Side-chain changes in a minibinder against a PHA accumulation regulator domain

The starting design is a helical minibinder of 88 residues that rests mainly its third and fourth helices against the target, a bacterial PHA accumulation regulator DNA-binding N-terminal domain-containing protein.

Target sequence: MLEEKGTLPFGIERDGAVHRKYTLREQLVCDAIEVFDSDDAERAGKSDSFFGVCVMAQRLSVDGIPQEEITTALLMTMRQTDFNELAAADKRLEEKRRTFRGAAEAAAKAPDSVGEAGA

Starting design: RDFRRRFFRRFSRRQLERLIRRFRRLILSFFRRRLSGEEFRIFRRKLFRLDERRLFLFFRYLVARNDDFFRYVIRSLARSRFFAYFLR

Structure prediction before any mutation:
Amino acid sequence: MLEEKGTLPFGIERDGAVHRKYTLREQLVCDAIEVFDSDDAERAGKSDSFFGVCVMAQRLSVDGIPQEEITTALLMTMRQTDFNELAAADKRLEEKRRTFRGAAEAAAKAPDSVGEAGA
Amino acid sequence: RDFRRRFFRRFSRRQLERLIRRFRRLILSFFRRRLSGEEFRIFRRKLFRLDERRLFLFFRYLVARNDDFFRYVIRSLARSRFFAYFLR
């Protein structure tokens, strides 16, 4: 599973401590299902930006914050600069995904190269 | 994107809601070959939790965001009388 790690410029406060280290995993098809199986479904259907926040909450983990506390509501309170960092990480994931797909297609195209695995 | 918005505009909300069972079948058939057996079982279980309205929202999301799914839907509808009916 593809991931991007980074550091939030300001971070998320929890119990007097500020948490900045994050991991953002690639989006799964089931992430959208979870959004549409929630109380946020109608609002997410009307607003692409709100849907994006909901999916981000499914995909984000932050060191020191329990996963159940990483909610749409929490992300809606983030400083814009912190959210922009998450958007940048998402873009890096997309670039990494394209590179991975290209390499997998090239490998499939050369089926007789098994004997060269010792390089 | 303008084409995908126009696609939904050609179908009334009532017409799309009447097609909800077809939408679920289209989603399942599309992902059956694209997910592993375990991934597909989890996906299918979660998909069946959605009521009709939420399934429609998910279907609309897929059409807007997944180019392969959109092409799959257009091909499937083009072969059915439903698509021909709505083009009139």
């Amino acid at each position: 599973m593809l991931e991007e790690k980074g550091t939030l410029p300001f971070g998320i406060e929890r119990d007097g401590a500020v948490h900045r280290k994050y991991t953002l995993r690639e989006q799964l098809v089931c992430d959208a299902i979870e959004v549409f199986d929630s109380d946020d479904a109608e609002r997410a259907g009307k607003s692409d930006s709100f849907f994006g926040v909901c999916v981000m909450a499914q995909r984000l983990s932050v060191d020191g914050i329990p996963q159940e506390e990483i909610t749409t509501a929490l992300l809606m309170t983030m400083r814009q600069t912190d959210f922009n960092e998450l958007a940048a990480a998402d873009k890096r994931l997309e670039e990494k995904r394209r590179t991975f797909r290209g390499a997998a297609e090239a490998a499939a195209k050369a089926p007789d190269s098994v004997g060269e695995a010792g390089a | 994107r303008d084409f995908r918005r126009r696609f939904f505009r050609r179908f009334s909300r009532r017409q799309l809601e009447r097609l909800i069972r077809r939408f679920r079948r289209l989603i399942l058939s599309f992902f059956r070959r694209r997910l592993s057996g375990e991934e597909f079982r989890i996906f299918r279980r979660k998909l069946f939790r959605l009521d009709e309205r939420r399934l429609f929202l998910f279907f609309r999301y897929l059409v807007a965001r997944n180019d392969d799914f959109f092409r799959y839907v257009i091909r499937s509808l083009a072969r059915s009388r439903f698509f021909a009916y709505f083009l009139r």

The binder's Phe43, Leu50, Leu57 and Phe58 cover a hydrophobic patch around target Val29, Ile33 and Phe36. Its Lys46, Arg49, Arg53 and Arg54 form salt bridges with the nearby acids, target Glu34, Asp37 and Glu42. Below, residues belong to the binder unless marked as the target's. Every structure and every effect on binding is computed rather than measured.

1. True or false: R54L+Y61N would boost the binder's predicted affinity. Result: False; it falls far below that of the starting design. Arg54 loses the charge that pairs with target Asp37, and Tyr61 the ring that lies against target Ala32, Phe36 and Phe51. Either loss could matter, but the variant cannot be placed reliably on the target.

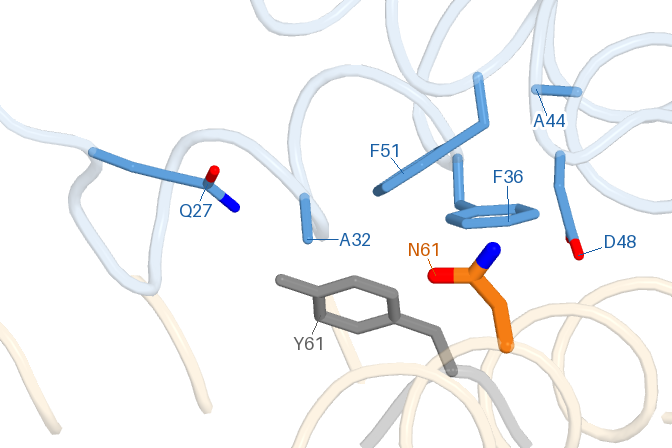
Y61N beside target Gln27, Ala32, Phe36 and Phe51, with the old side chain gray, the new one orange and target residues blue. Here and below, any dashes link polar atoms that lie close in one sampled model; a bond that most other predictions lack is treated as absent in the text.

2. Could L50K+R60L strengthen binding? Result: No, predicted binding drops sharply, and no dependable complex emerges. In the current lead, Leu50 touches target Ile33, Phe36 and Asp37, while Arg60 hydrogen-bonds to the backbone of target Gly45. Burying lysine's charge against the hydrophobic patch may be costly.

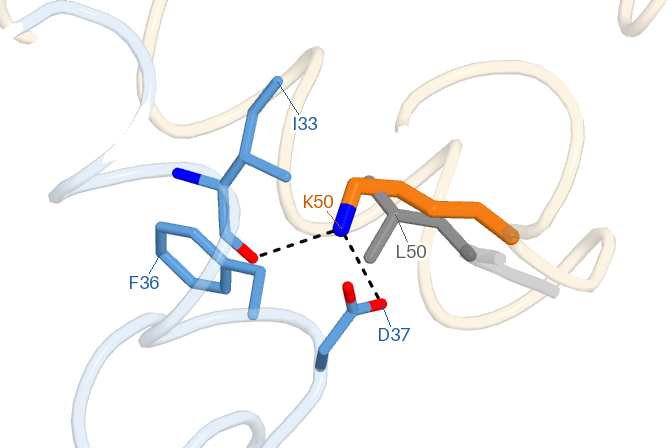
L50K beside target Ile33, Phe36 and Asp37.

3. Would F3E+Y61H+A78G bind better or worse than the current lead? Result: Better, by prediction, and it becomes the current lead. His61 stays against target Phe36 and Phe51 but gives up tyrosine's contact with target Ala32 and hydrogen bond to target Gln27. Positions 3 and 78 make no lasting contact. Elsewhere, Arg5 gains a salt bridge to target Asp48 and Arg54 settles against target Ser38, which may help, though no single change can be credited.

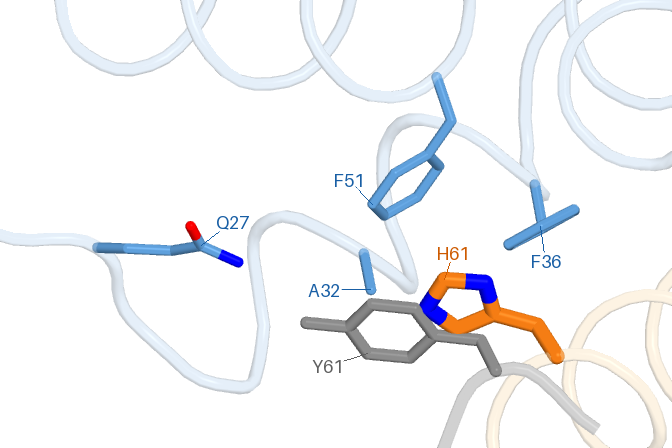
Y61H beside target Gln27, Ala32, Phe36 and Phe51.

4. Compared with the current lead, does F43L+H61F improve binding? Result: No, modelled binding declines steeply. Phe43 spans target Val29, Cys30 and Ile33, whereas leucine reaches only Ile33. Phe61 adds contact with target Ala32, but Arg5 loses its salt bridge. Thinner coverage at position 43 is one plausible cause.

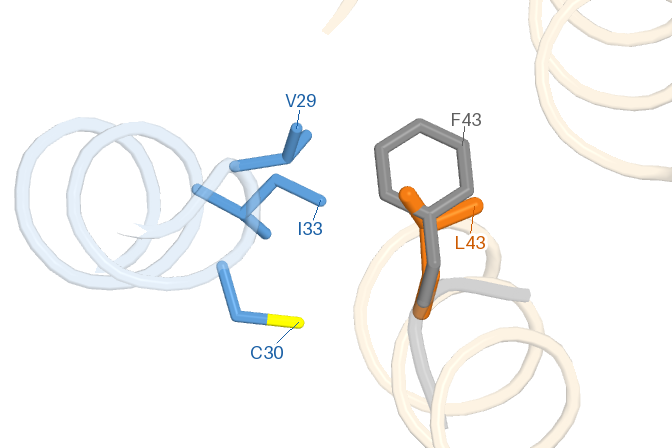
F43L beside target Val29, Cys30 and Ile33.

5. How does binding shift, if at all, with R54E+L57Y? Result: The prediction shifts far downward, leaving the binder's placement uncertain. Arg54 pairs with target Asp37 and Asp39, which would probably repel glutamate. Tyrosine may also crowd the space Leu57 fills against target Phe36, Ala41 and Glu42.

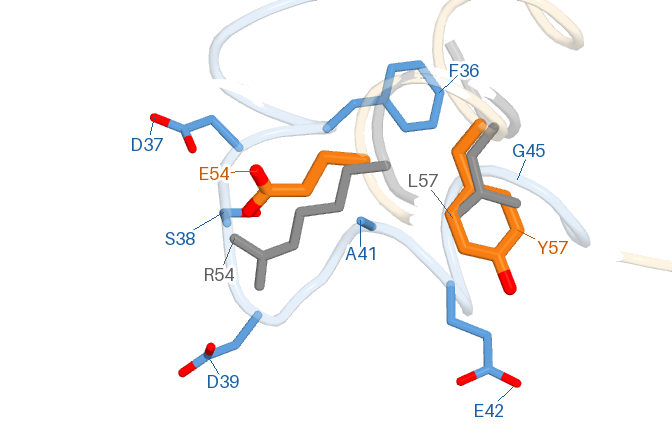
R54E+L57Y beside target Phe36, Asp37, Asp39, Ala41 and Glu42.

6. True or false: L35V+R54M would raise affinity. Result: False; computed affinity goes far down. Val35 sits closer to target Val29 than leucine does, but Met54 touches only target Ala41. Arginine's salt bridges and its hydrogen bond to the backbone of target Ser38 vanish, suggesting that a long side chain is not enough without the charged tip.

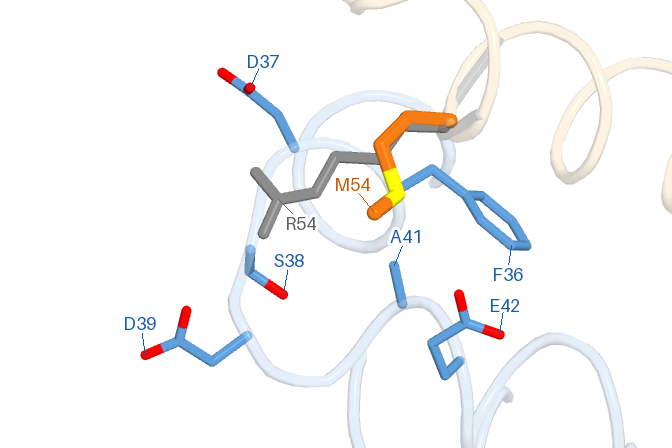
R54M beside target Asp37, Ser38, Asp39 and Ala41.

7. Could F43L+R54E boost binding? Result: No, it is predicted to reduce binding greatly. The new contacts are unknown because no trustworthy arrangement is found. Both changes appear in earlier weakened variants, and reduced hydrophobic coverage and repulsion from target Asp37 and Asp39 remain reasonable suspects.

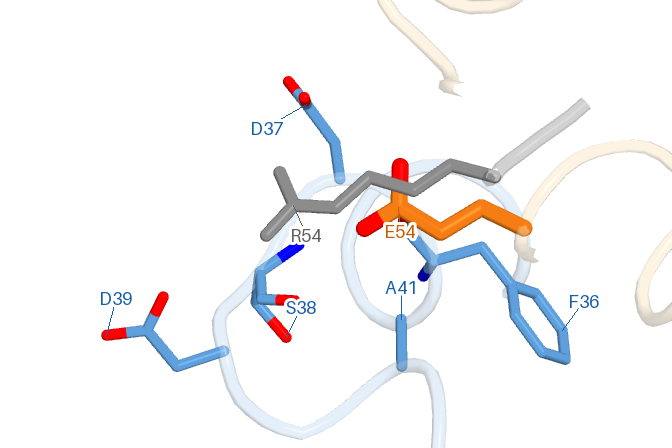
R54E, overlaid on the earlier design's pose, beside target Phe36, Asp37 and Asp39.

8. Would L35M+R49I bind better or worse than the current lead? Result: Far worse, in the prediction. Met35 makes fuller contact with target Val29, but Ile49 merely grazes target Asp37, where arginine bridges both that residue and target Glu34. Arg4 gains a salt bridge to target Glu42 as Arg5 loses its own. The missing charge at position 49 probably outweighs the gains.

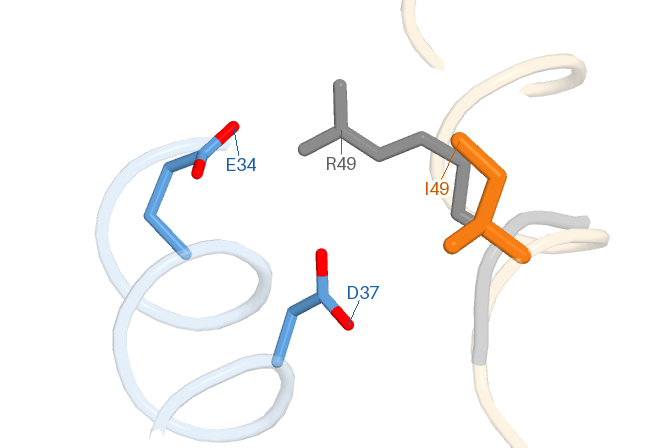
R49I beside target Glu34 and Asp37.

9. Does R60L+R65D improve on the current lead? Result: No, predicted binding is on a par, and the changes are not kept. Arg60 only brushes target Gly45, Arg65 pairs with target Asp48, and neither replacement holds a contact. That salt bridge therefore seems dispensable.

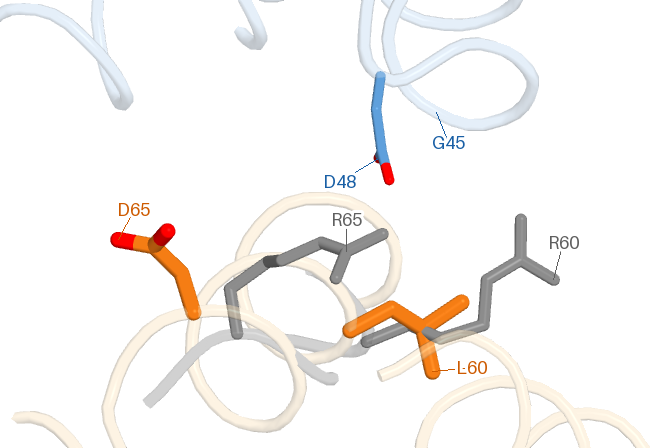
R60L+R65D beside target Gly45 and Asp48.

10. How does binding shift, if at all, with F43I+R53F? Result: It shifts upward in the model, making this variant the current lead. Ile43 keeps contact with target Val29, Cys30 and Ile33, so its branching may fit better than leucine's. Phe53 lies against target Glu42 in place of a salt bridge. Lys46 and Leu47 slip off target Ile33 and Arg5 loses its salt bridge, so the contacts do not readily explain the gain.

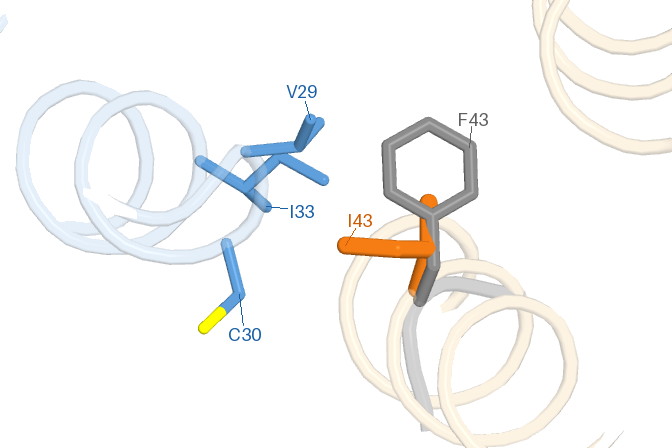
F43I beside target Val29, Cys30 and Ile33.

11. True or false: K46E+R49Q would boost affinity. Result: False; expected affinity drops a long way. Lys46 pairs with target Glu34, and Arg49 with target Glu34 and Asp37. Their replacements make only glancing contacts, and Glu46 probably adds repulsion from this acidic surface.

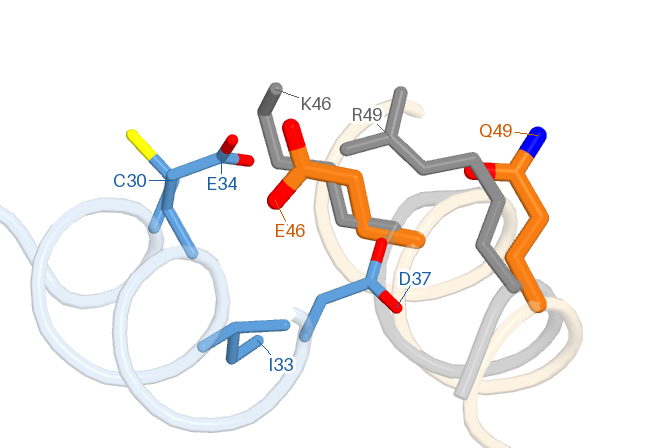
K46E+R49Q beside target Cys30, Ile33, Glu34 and Asp37.

12. Could R4I+R49H tighten binding? Result: No, computed binding is much weaker. Position 4 loses only a faint touch on target Glu42. His49, shorter than arginine and mostly uncharged, forfeits the salt bridges to target Glu34 and Asp37, which is likely the larger cost. Packing also rearranges, with Lys46 and Leu47 regaining target Ile33 as Leu50 leaves it.

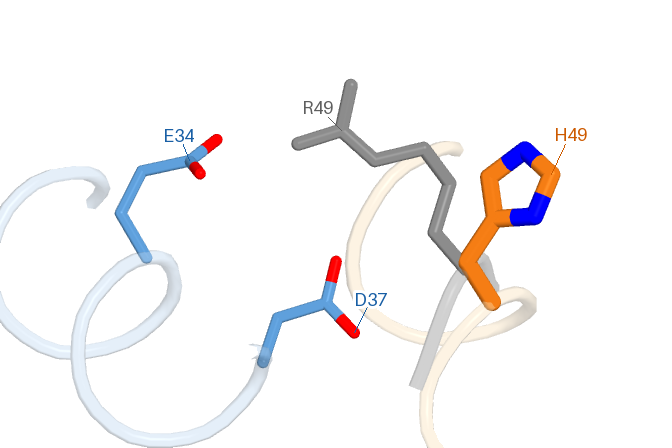
R49H beside target Glu34 and Asp37.

13. Would R1S+F31Y bind better or worse than the current lead? Result: Better, as modelled, and it takes over as the current lead. Arg1 hydrogen-bonds through its backbone to target Glu42 but holds a positive charge near target Lys46. Ser1 still hydrogen-bonds to that glutamate and may relieve the repulsion. Tyr31 rests on target Val29 as phenylalanine does, and its contribution cannot be separated.

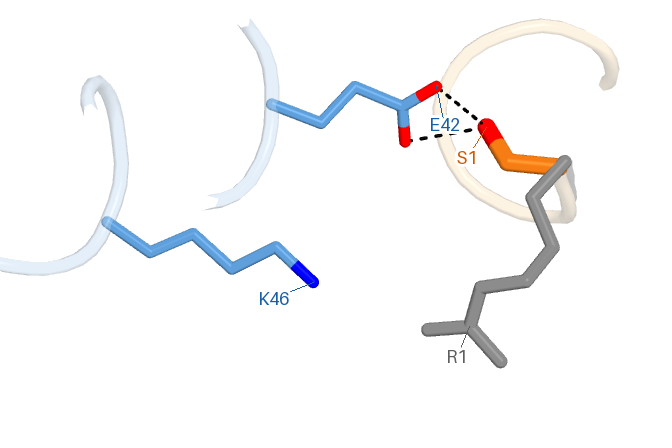
R1S beside target Glu42 and Lys46.

14. Compared with the current lead, does I43H+F58L improve binding? Result: No, predicted binding declines greatly. The more polar His43 loses target Val29, and the smaller Leu58 loses target Ile33 while keeping target Ala32 and Phe36. Arg49 also parts from target Glu34. Tyr31 now reaches target Ile33, apparently without making up the difference.

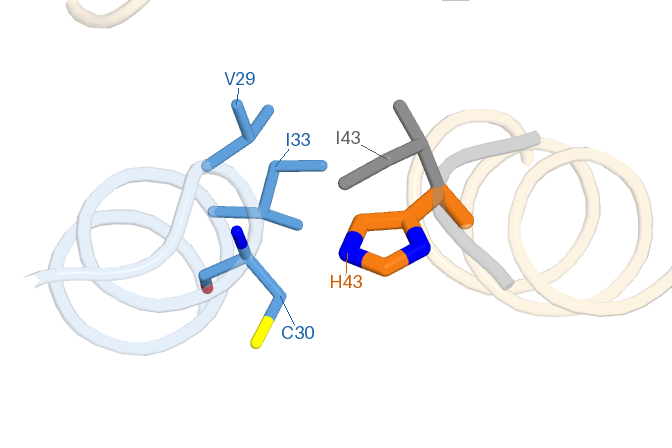
I43H beside target Val29, Cys30 and Ile33.

15. How does binding shift, if at all, with R54S+H61L? Result: Modelled binding shifts far downward. Leu61 preserves histidine's contacts with target Phe36 and Phe51. Ser54 offers just a hydrogen bond to the backbone of target Phe36, so losing arginine's packing and salt bridges is the likelier cause.

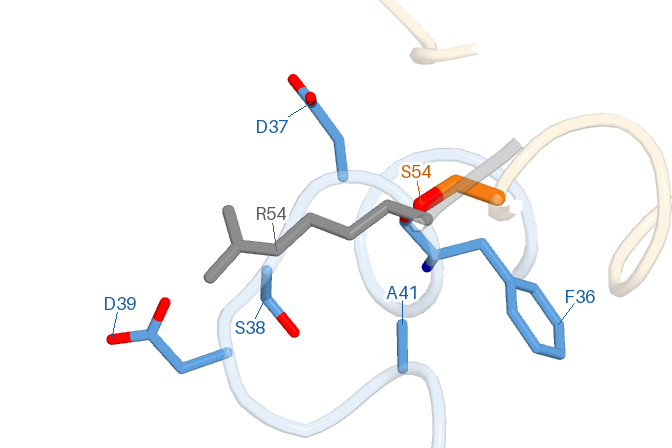
R54S beside target Phe36, Asp37, Ser38 and Asp39.

16. True or false: I43R+F53A would raise affinity. Result: False; predicted affinity falls steeply, with no reliable bound structure. Arginine would bring a charge to the nonpolar site formed by target Val29, Cys30 and Ile33, while alanine removes the ring lying against target Glu42. Both may contribute.

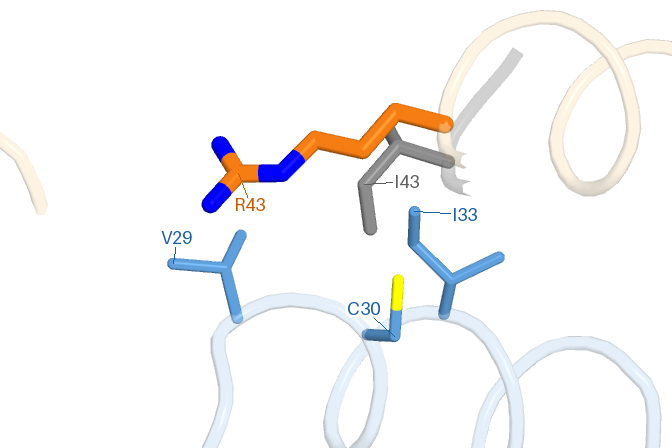
I43R beside target Val29, Cys30 and Ile33.

17. Could L35F+L50E boost binding? Result: No, binding is expected to be far weaker. Phe35 gains firmer contact with target Val29, but Glu50 loses leucine's hold on target Ile33 and Phe36. It remains against target Asp37, where its like charge may explain why Arg54 no longer pairs with that residue.

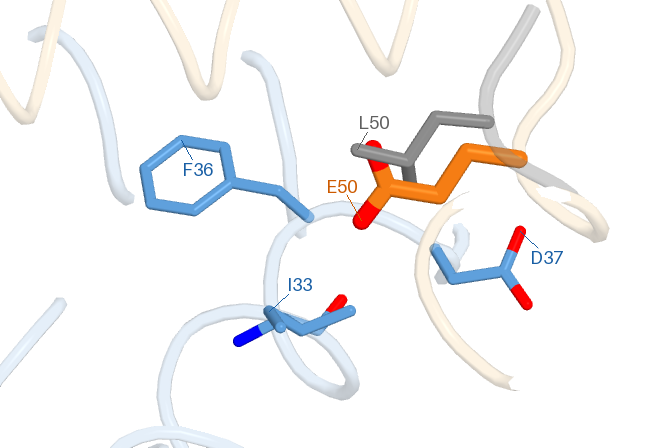
L50E beside target Ile33, Phe36 and Asp37.

The best design overall is variant 13, which carries F3E+Y61H+A78G, F43I+R53F and R1S+F31Y. It is predicted to bind far better than the starting design, through a confidently modelled interface.

Final design: SDERRRFFRRFSRRQLERLIRRFRRLILSFYRRRLSGEEFRIIRRKLFRLDEFRLFLFFRHLVARNDDFFRYVIRSLGRSRFFAYFLR

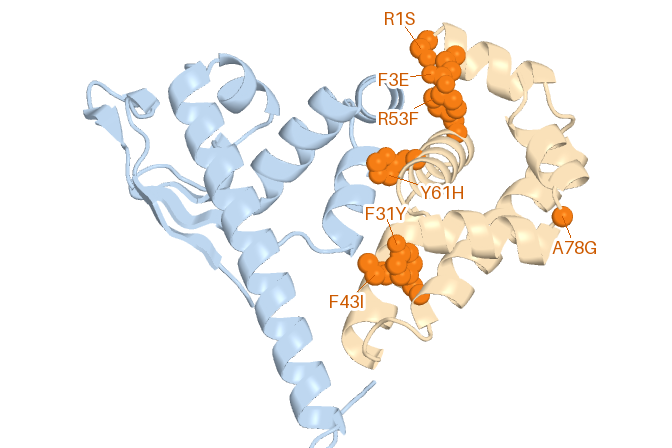
The final complex, with the target pale blue, the binder pale orange and side chains that differ from the start as orange spheres.

The predictions favor a binder with a hydrophobic center and positive charges beside it. Ile43 covers target Val29, Cys30 and Ile33, while Leu50, Leu57 and Phe58 gather around target Phe36. Lys46, Arg49 and Arg54 supply long, basic side chains for target Glu34, Asp37 and Asp39. Every variant replacing Arg49 or Arg54 fares far worse, although each also carries a second change.

Toward the edges, the favored design has a small polar serine at position 1 and rings at positions 31, 53 and 61, none tested alone. Positive charge appears optional at positions 53, 60 and 65, and may be unhelpful near target Lys46. The predictions argue against charge at positions 43 and 50, against neutral or acidic replacements at 49 and 54, and against giving up central contacts for extra packing at position 35.